# Antibody variants against a SWIRM domain-containing protein

The target is a SWIRM domain-containing protein from Amphimedon queenslandica.

Target sequence: MCSTGKTKYSLTPLNITYSPGVEQLDHEEKQICSVHRILPDVYLHCKGVMIAESRKCGGKLRLMDARKLCRIDVNKTRKIYNHLVSKKLVQPPS

Starting antibody Fv, numbered sequentially along each chain: VH: QVQLQQSDAELVKPGASVKISCKASGYTYTYVYMHWAKQKPEQGLEWIGYIFLHVGFAKYNEKFKGKATLTADKSSSTAYMQLNSLTSEDSAVYFCKRRGGAHWGQGTTLTVSS VL: DIQMTQSPASLSVSVGETVTITCRASENINDELAWYQQKQGKSPQLLVYAASSLADGVPSRFSGSGSGTQYSLKINSLQSEDFGSYYCQHSYDLPLTFGGGTRLEIK

In silico complex, binder last:
């Protein structure tokens, strides 16, 4: 894409078919990575560090701490975090 | 290149427990799922469950809940499967594999014999 | 649970023949299907993933096809090293069930 500039999250889904780590994702995670343009290995790293950090605090993790762990765009971090919360792999603070 | 090395064959008595190991080598990345499968002689394969190596999060085939317990040691890149209350029906070859199926351990033969 | 019905259970065939093995899933598995080859006394080896993608190092005489609930593995021009057992497995939902297997024997 010779003319592509900086883009927003409403862009076309990312083709992750041959990306490293894609075989480690379930179908929901593949959709998240594709739709939100998150590389599978980046997703898996963020998932791992978020769950590990939450275990230090009884399963709880603040989104702002998740941001520090992942060092990627805040909106992508939120998508990963929200997915992990929906799967009860981490809990938001009360 | 990932290689999965499983622990040696086991011969045990009914009622005992065993713990089978699966060590990944040539690989330092722990954000992967390790799966386990059972194969009785001249029979097909059964999926037992998986574990996410980095944190030890596991899911099981309902058929194996209570029979199998999956654990992991991320510092050594080793997954473990403990099988409890063994009977002759547990005699089988047990395999570990990475999710995706490209990497399998060599298998661990378990013989439960009186 | 998603059941995988694999057929045939066994085949006796000659070198050079073309073989087709099928798996039917009880529900749509959205191409999340793998095919494995297992030689006697050995671990299974991946042939095909994602229904139709050939694994690295697998000869082009192997191919996977299908969608939805119906999937096939085809072996063109069978070689003597191709005999053994073949299994499908879905990865769409838990539990990750295998097909019953196909034993491919050389005549």
């Amino acid at each position: 894409m010779c003319s592509t500039g900086k883009t927003k999250y409403s862009l076309t889904p990312l083709n992750i078919t041959y990306s490293p780590g894609v075989e480690q994702l379930d179908h929901e995670e593949k959709q998240i990575c594709s739709v939100h343009r998150i590389l599978p290995d980046v997703y898996l790293h963020c998932k791992g560090v978020m769950i590990a950090e939450s275990r230090k605090c009884g399963g709880k993790l603040r989104l702002m701490d998740a941001r520090k762990l992942c060092r990627i765009d805040v909106n992508k971090t939120r998508k990963i975090y929200n997915h992990l919360v929906s799967k009860k792999l981490v809990q938001p603070p009360s | 290149q990932v290689q999965l090395q499983q622990s040696d064959a086991e011969l045990v008595k009914p009622g005992a427990s065993v713990k089978i190991s699966c060590k990944a080598s040539g690989y330092t990345y722990t954000y992967v799922y390790m799966h386990w499968a059972k194969q009785k002689p001249e029979q097909g394969l059964e999926w037992i469950g998986y574990i996410f190596l980095h944190v030890g999060f596991a899911k099981y085939n309902e058929k194996f809940k209570g029979k199998a317990t999956l654990t992991a040691d991320k510092s050594s890149s080793t997954a473990y499967m403990q099988l409890n209350s063994l009977t002759s029906e547990d005699s089988a070859v047990y395999f570990c594999k990475r999710r995706g199926g490209a990497h399998w351990g060599q298998g661990t033969t378990l013989t439960v014999s009186s | 649970d998603i059941q995988m019905t694999q057929s045939p259970a066994s085949l006796s065939v000659s070198v050079g023949e073309t073989v087709t093995i099928t798996c039917r899933a009880s529900e749509n598995i959205n191409d999340e299907l793998a095919w494995y080859q297992q030689k006697q006394g050995k671990s299974p080896q991946l042939l095909v993933y994602a229904a139709s993608s050939l694994a690295d190092g697998v000869p082009s005489r192997f191919s996977g096809s299908g969608s939805g609930t119906q999937y096939s593995l085809k072996i063109n021009s069978l070689q003597s090293e191709d005999f053994g057992s073949y299994y499908c497995q879905h990865s769409y939902d838990l539990p990750l069930t295998f097909g019953g297997g196909t034993r491919l024997e050389i005549k």

Every structure and outcome here is a computed prediction, and none is a laboratory measurement.

## 1. VH phenylalanine 57 to leucine and VH glycine 100 to valine

VH Phe57, in CDR-H2, rests against target Leu89, while VH Gly100, in CDR-H3, only grazes target Glu23. They become leucine and valine. The predicted outcome for binding is a large improvement, and this variant becomes the running best.

Both new residues keep much the same contacts. Elsewhere, VH Phe52 meets target Lys47 and VL Glu32 gains a salt bridge to target Lys30, while VH Arg99 loses its hydrogen bonds to target Gln24. The gain may come from a subtle resettling of the loops, but neither change can be credited alone.

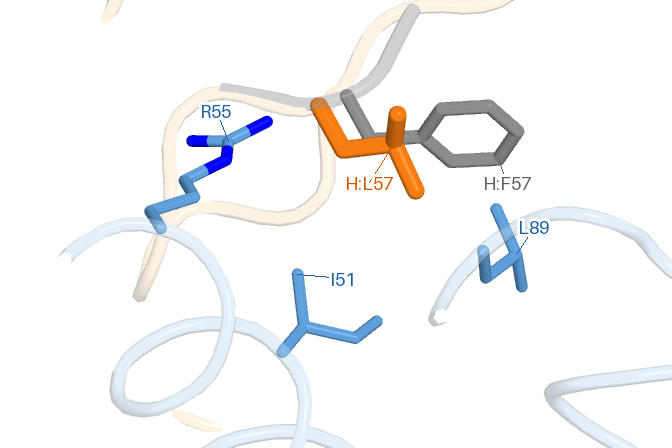
VH phenylalanine 57 to leucine near target Ile51, Arg55 and Leu89, with the old side chain gray, the new one orange and target residues blue. Dashes in these pictures mark polar contacts in a single prediction; the text counts only contacts that most of the models share.

## 2. VH leucine 57 to asparagine and VH arginine 98 to tyrosine

VH Leu57 contacts target Leu89, and VH Arg98, in CDR-H3, forms a salt bridge with target Glu23. For the variant with asparagine and tyrosine in their places, predicted affinity relative to the running best falls steeply.

VH Asn57 leaves Leu89 and just brushes target Arg55. VH Tyr98 lies against target Glu23 and Gln24, and VH Tyr29 gains a hydrogen bond to Glu23. Losing the hydrophobic contact, losing the charge pair or adding a bulky ring could each be responsible.

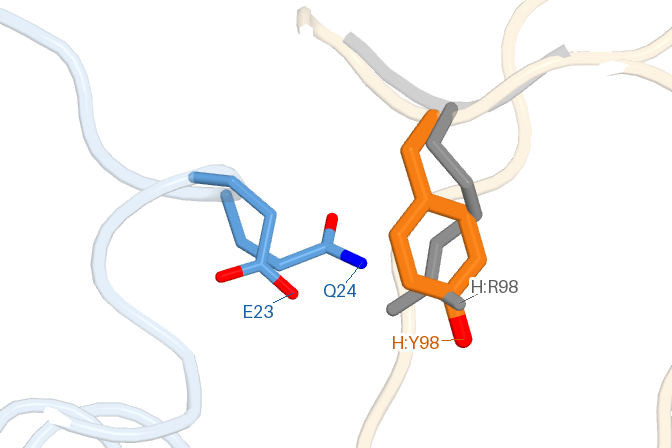
VH arginine 98 to tyrosine, with target Glu23 and Gln24.

## 3. VH tyrosine 33 to phenylalanine

VH Tyr33, in CDR-H1, packs against target Gln24 and Leu44, makes a backbone hydrogen bond with Gln24 and hydrogen-bonds to target Lys47. The binder is altered by placing phenylalanine here. Its modelled grip on the target is greatly loosened.

No reliable pose emerges, so the new contacts are unknown. Phenylalanine lacks only the hydroxyl, which suggests that the bond to Lys47 matters a great deal.

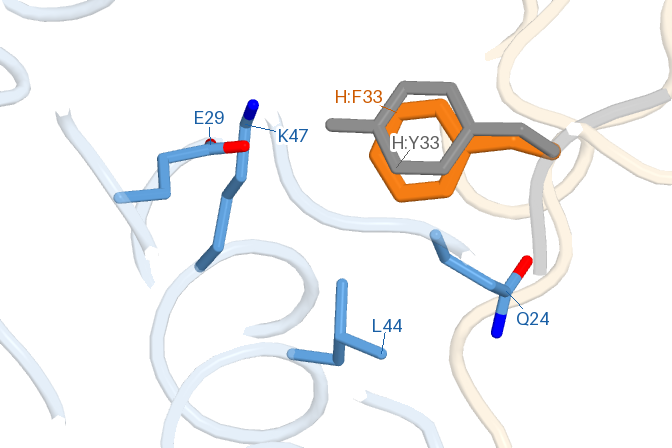
VH tyrosine 33 to phenylalanine, overlaid on the earlier pose, with target Gln24, Glu29, Leu44 and Lys47.

## 4. VH tyrosine 33 to valine

Valine now replaces the same VH tyrosine, which spans target Gln24, Leu44 and Lys47. This change is predicted to impair binding severely.

Again the binder finds no dependable placement. Valine offers neither ring nor hydroxyl, and is probably too short to fill the space.

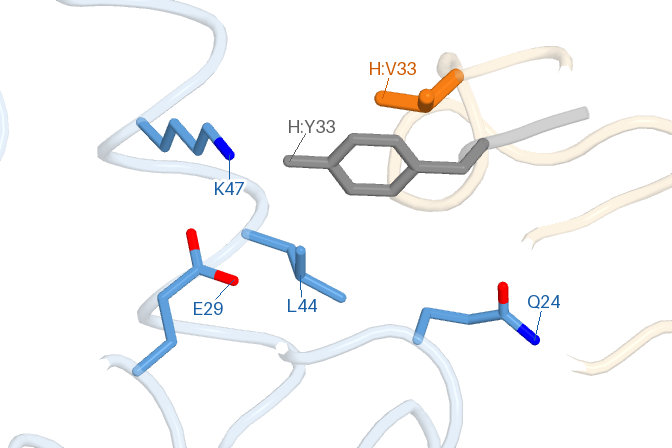
VH tyrosine 33 to valine, with target Gln24, Glu29, Leu44 and Lys47.

## 5. VH histidine 54 to phenylalanine and VL asparagine 30 to tyrosine

VH His54, in CDR-H2, sits against target Gly48, and VL Asn30, in CDR-L1, has no lasting target contact. With phenylalanine and tyrosine installed, the computed verdict is beneficial, and both changes enter the running best.

VH Phe54 covers target Gly48 and Val49. VL Tyr30 reaches target His27, to which VL Glu32 now also hydrogen-bonds. A nonpolar ring plausibly suits the helix surface that glycine leaves exposed, and tyrosine gives His27 another aromatic neighbour. Their separate contributions are unknown.

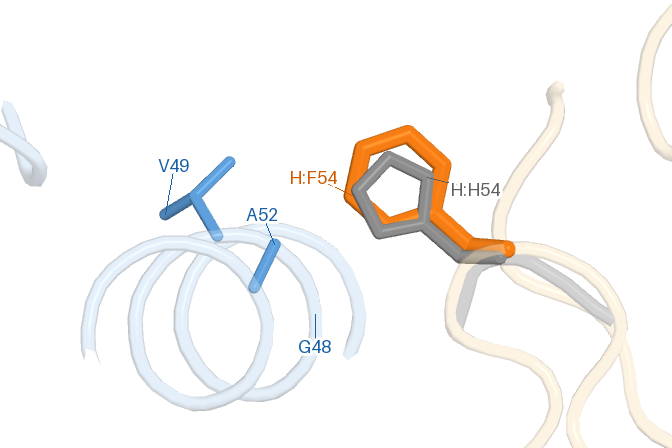
VH histidine 54 to phenylalanine, with target Gly48, Val49 and Ala52.

## 6. VH arginine 98 to threonine

In the running best, VH Arg98 now only skims target Glu23 and Gln24. It is changed to threonine. The predicted outcome for binding is essentially no change, and arginine stays.

VH Thr98 makes no persistent contact. VH Tyr29 picks up target Pro20, Gly21 and Glu23, while VH Tyr31 loses its contact with target Leu44 and its hydrogen bonds to target Gln24 and His45. These shifts may cancel, and the positive charge at VH position 98 appears dispensable in this design.

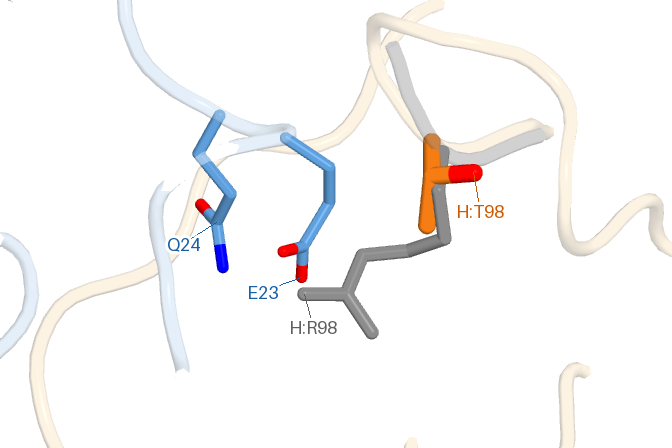
VH arginine 98 to threonine, with target Glu23 and Gln24.

## 7. VH tyrosine 33 to glutamine and VH leucine 57 to valine

VH Tyr33 engages target Gln24 and Lys47, and VH Leu57 leans on target Leu89. For the glutamine and valine variant, expected affinity falls far below that of the running best.

The pose shifts. VH Gln33 holds no stable contact, and VH Val57 merely grazes target Arg55. VH Tyr29 settles on target Asp41, Leu44 and His45, while VH Tyr31 lets go of His45. Given the earlier variants, removing Tyr33 could suffice to explain the drop, though valine may contribute.

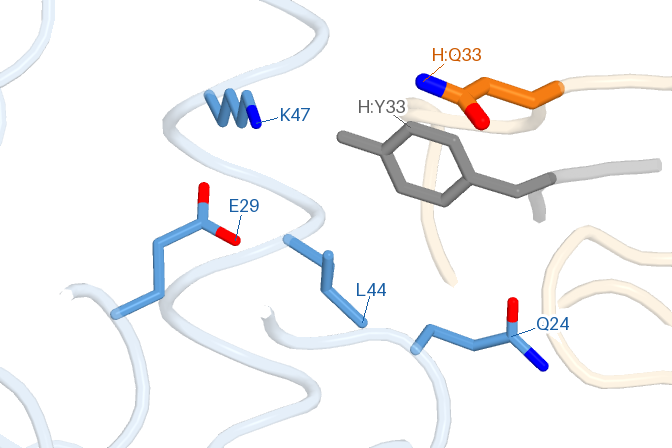
VH tyrosine 33 to glutamine, with target Gln24, Glu29, Leu44 and Lys47.

## 8. VH arginine 99 to threonine

VH Arg99, in CDR-H3, lies along target Gln24, Leu25 and Asp26. Threonine takes its place, and the binder's predicted grip is loosened considerably.

VH Thr99 touches target Glu23 and Gln24 but no longer Leu25 or Asp26. Arginine's length probably lets it follow this loop. Its charge may also suit the acidic surroundings, although no salt bridge is modelled.

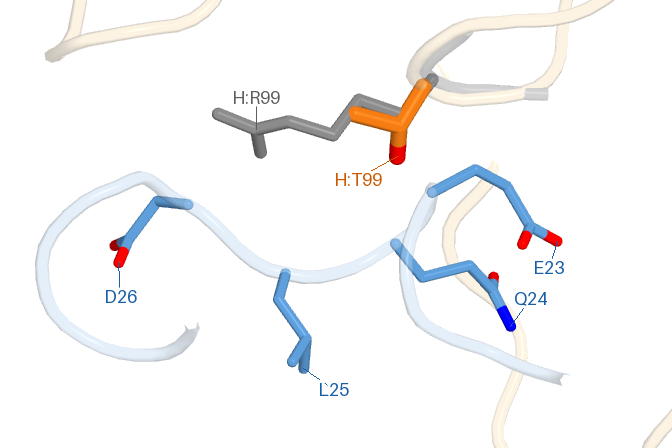
VH arginine 99 to threonine, with target Glu23, Gln24, Leu25 and Asp26.

## 9. VH valine 55 to lysine and VH arginine 98 to asparagine

VH Val55, in CDR-H2, nestles against target Ile51, Ala52 and Arg55, with a backbone hydrogen bond to the last. VH Arg98 is marginally in contact with target Glu23 and Gln24. Changing them to lysine and asparagine is predicted to impair binding heavily.

The complex has no trustworthy pose. Since VH position 98 tolerates threonine, lysine is the likelier cause: it would put a long cation on a partly hydrophobic patch beside target Arg55. It is not tested alone, however.

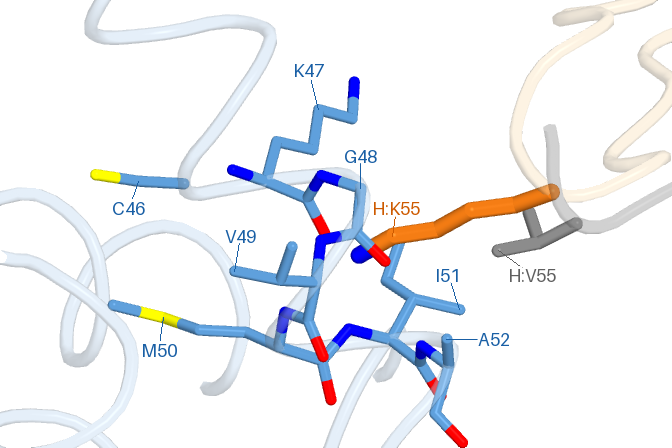
VH valine 55 to lysine, overlaid on the earlier pose, with target residues including Gly48, Ile51 and Ala52.

## 10. VH phenylalanine 52 to tryptophan

VH Phe52, in CDR-H2, rests on target Lys47 and Gly48. For tryptophan here, the computed verdict is beneficial, and the variant becomes the running best.

VH Trp52 keeps those contacts and extends to target Leu44, so the larger ring probably covers the helix face more fully. VH Tyr29 gains contact with target Gly21 and Gln24 and a hydrogen bond to target Asp41. These gains apparently outweigh VH Val55 losing its packing against target Ile51, Ala52 and Arg55.

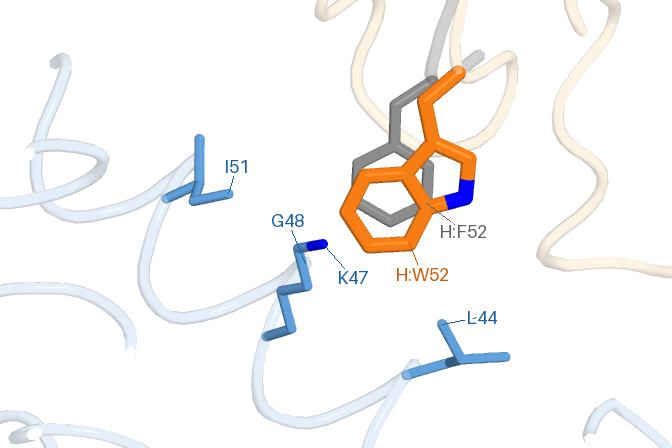
VH phenylalanine 52 to tryptophan, with target Leu44, Lys47, Gly48 and Ile51.

## 11. VH tyrosine 33 to glutamine

VH Tyr33 still contacts target Gln24, Leu44 and Lys47. It is changed to glutamine, this time alone. The predicted outcome for binding is a large decline.

VH Gln33 fails to settle on the target. VH Trp52 and Val55 gain target Ile51, but VH Tyr29 loses its newly acquired contacts. Neither a polar amide nor a bare ring replaces Tyr33, which suggests that the site needs ring and hydroxyl together.

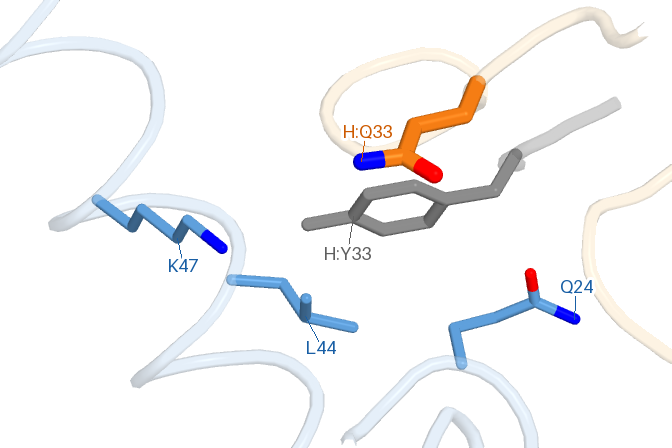
VH tyrosine 33 to glutamine, with target Gln24, Leu44 and Lys47.

## 12. VH tyrosine 29 to serine

VH Tyr29, in CDR-H1, packs among target Gly21, Gln24, Asp41 and Leu44, hydrogen-bonding to Asp41 and the Gly21 backbone. For the serine variant, predicted affinity relative to the running best falls.

VH Ser29 scarcely reaches target Gln24, and VH Phe54 loses target His45. Serine retains a hydroxyl but probably holds it too close to the backbone to bridge the target's loop and helix.

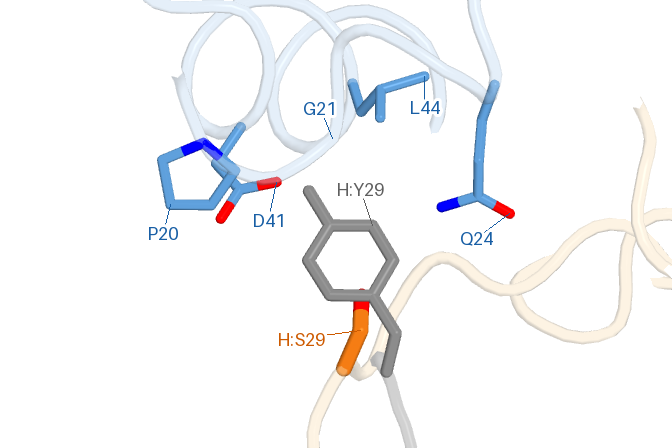
VH tyrosine 29 to serine, with target Pro20, Gly21, Gln24, Asp41 and Leu44.

## 13. VH tyrosine 29 to glycine and VH leucine 57 to tyrosine

VH Tyr29 links target Gly21 and Asp41, while VH Leu57 now sits only loosely near target Ile51, Arg55 and Leu89. The binder is altered to carry glycine and tyrosine, respectively. Its modelled grip is greatly loosened.

VH Gly29 makes no lasting contact, and VH Tyr57 packs against target Leu89. VH Tyr31 loses its hydrogen bond to target His45, VH Tyr33 its packing on target Gln24, and VH Trp52 trades target Leu44 for Ile51. Glycine may unsettle CDR-H1 more than serine does, but the added tyrosine could share the blame.

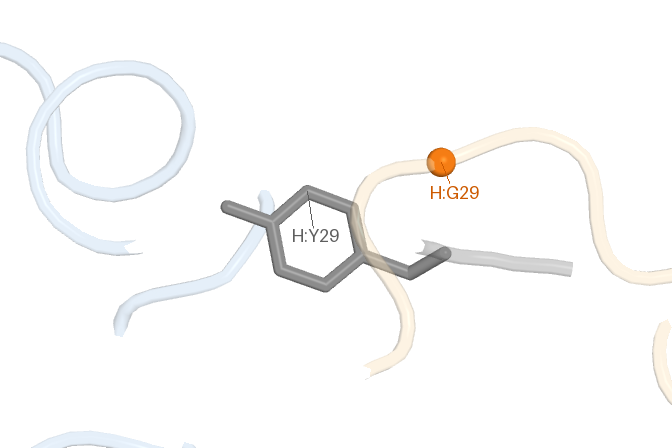
VH tyrosine 29 to glycine, with the old binder overlaid on the new pose and no target residue near enough to draw.

## 14. VH arginine 99 to isoleucine and VL tyrosine 30 to lysine

VH Arg99 runs along target Gln24, Leu25 and Asp26, and VL Tyr30 lies against target His27. Changing them to isoleucine and lysine is expected to impair binding substantially.

VH Ile99 touches only target Glu23, while VL Lys30 keeps the His27 contact. VH Tyr29 also loses target Gly21, Gln24 and Asp41. The result echoes threonine at VH position 99, suggesting that short, branched residues cannot replace arginine. The lysine's own effect is unresolved.

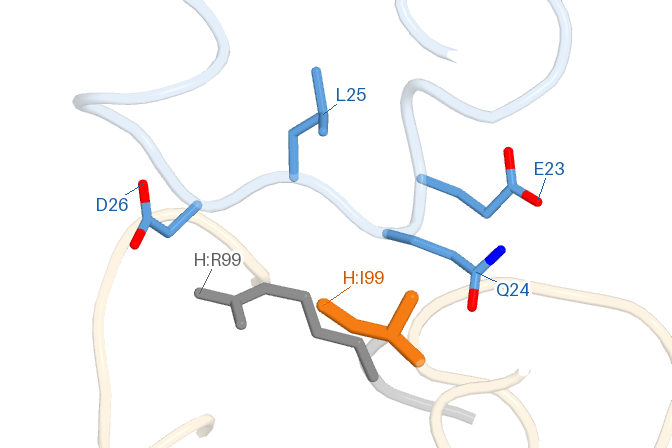
VH arginine 99 to isoleucine, with target Glu23, Gln24, Leu25 and Asp26.

## 15. VH tyrosine 29 to glutamate

VH Tyr29, with its contacts to target Gly21, Gln24, Asp41 and Leu44, gives way to glutamate. The computed verdict is detrimental.

VH Glu29 ends up near the like charge of target Glu23, and VH Phe54 loses target His45. Repulsion may contribute, but neutral serine also lowers predicted affinity, so the missing tyrosine contacts are the simpler explanation.

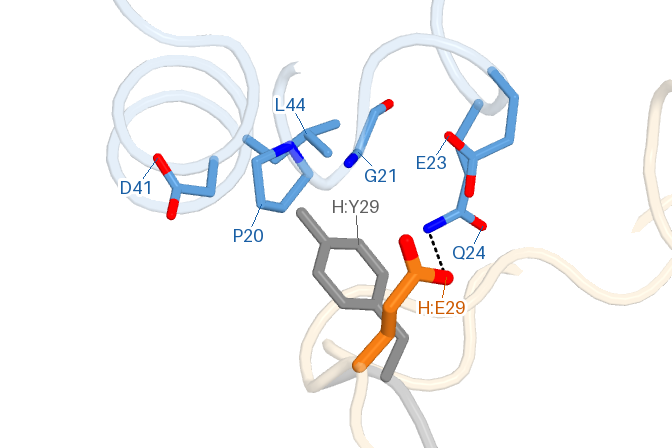
VH tyrosine 29 to glutamate, with target Pro20, Gly21, Glu23, Gln24, Asp41 and Leu44.

## 16. VH phenylalanine 54 to leucine and VH leucine 57 to threonine

VH Phe54 covers target His45 and Gly48, and VH Leu57 lightly brushes target Ile51, Arg55 and Leu89. They become leucine and threonine. The predicted outcome for binding is a large decline.

VH Leu54 retains only Gly48, and VH Thr57 hardly reaches Arg55. VH Trp52 moves from target Leu44 to Ile51, and VH Tyr29 loses target Gly21 and Gln24. The flat phenylalanine ring may help seat both loops, though the two changes cannot be separated.

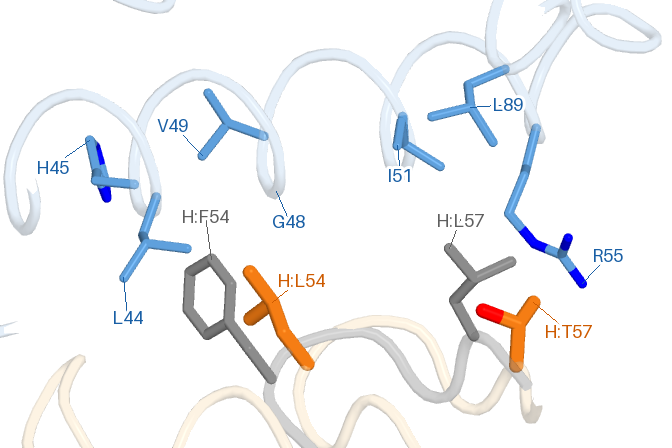
VH phenylalanine 54 to leucine and VH leucine 57 to threonine, with target residues including His45, Gly48, Arg55 and Leu89.

## What the predictions favor

The best design overall is variant 10, which has a confidently modelled interface and is predicted to bind far better than the start. It carries the changes to VH Trp52, Phe54, Leu57 and Val100, and to VL Tyr30.

Final sequence: VH: QVQLQQSDAELVKPGASVKISCKASGYTYTYVYMHWAKQKPEQGLEWIGYIWLFVGLAKYNEKFKGKATLTADKSSSTAYMQLNSLTSEDSAVYFCKRRVGAHWGQGTTLTVSS VL: DIQMTQSPASLSVSVGETVTITCRASENIYDELAWYQQKQGKSPQLLVYAASSLADGVPSRFSGSGSGTQYSLKINSLQSEDFGSYYCQHSYDLPLTFGGGTRLEIK

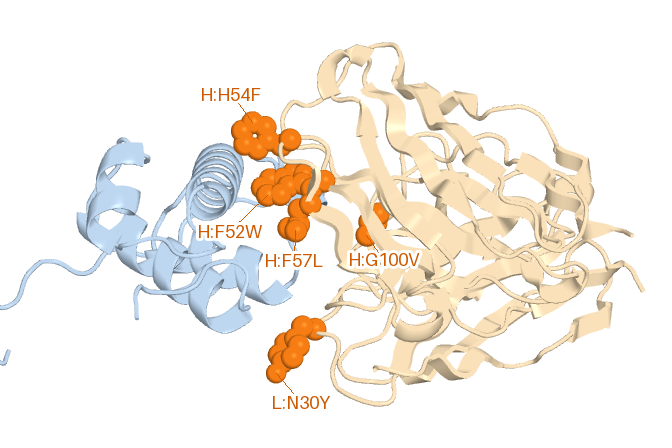
The whole final complex, with the target pale blue, the binder pale orange and side chains that differ from the start as orange spheres.

The predictions favor aromatic cover on the target helix face formed by Leu44, His45, Lys47 and Gly48, supplied by VH Tyr31, Tyr33, Trp52 and Phe54. Tyr33 appears to need both its ring and its hydroxyl, and tryptophan outperforms phenylalanine at VH position 52. VH Tyr29 adds a long, hydrogen-bonding link between target Gly21 and Asp41.

Along target Gln24 to Asp26, the predictions favor the reach of VH Arg99. Target His27 is held by VL Tyr30, Glu32 and Tyr92, with Glu32 also pairing with target Lys30. The charge of VH Arg98 seems optional. Valine and leucine remain the best-supported choices at VH positions 55 and 57, though neither position is varied alone.

The changes to avoid, on these predictions, are replacing VH Tyr33, putting small or acidic residues at VH position 29 and putting short, branched ones at VH position 99. With less certainty, the same goes for a positive charge at VH position 55 and for losing the ring at VH position 54.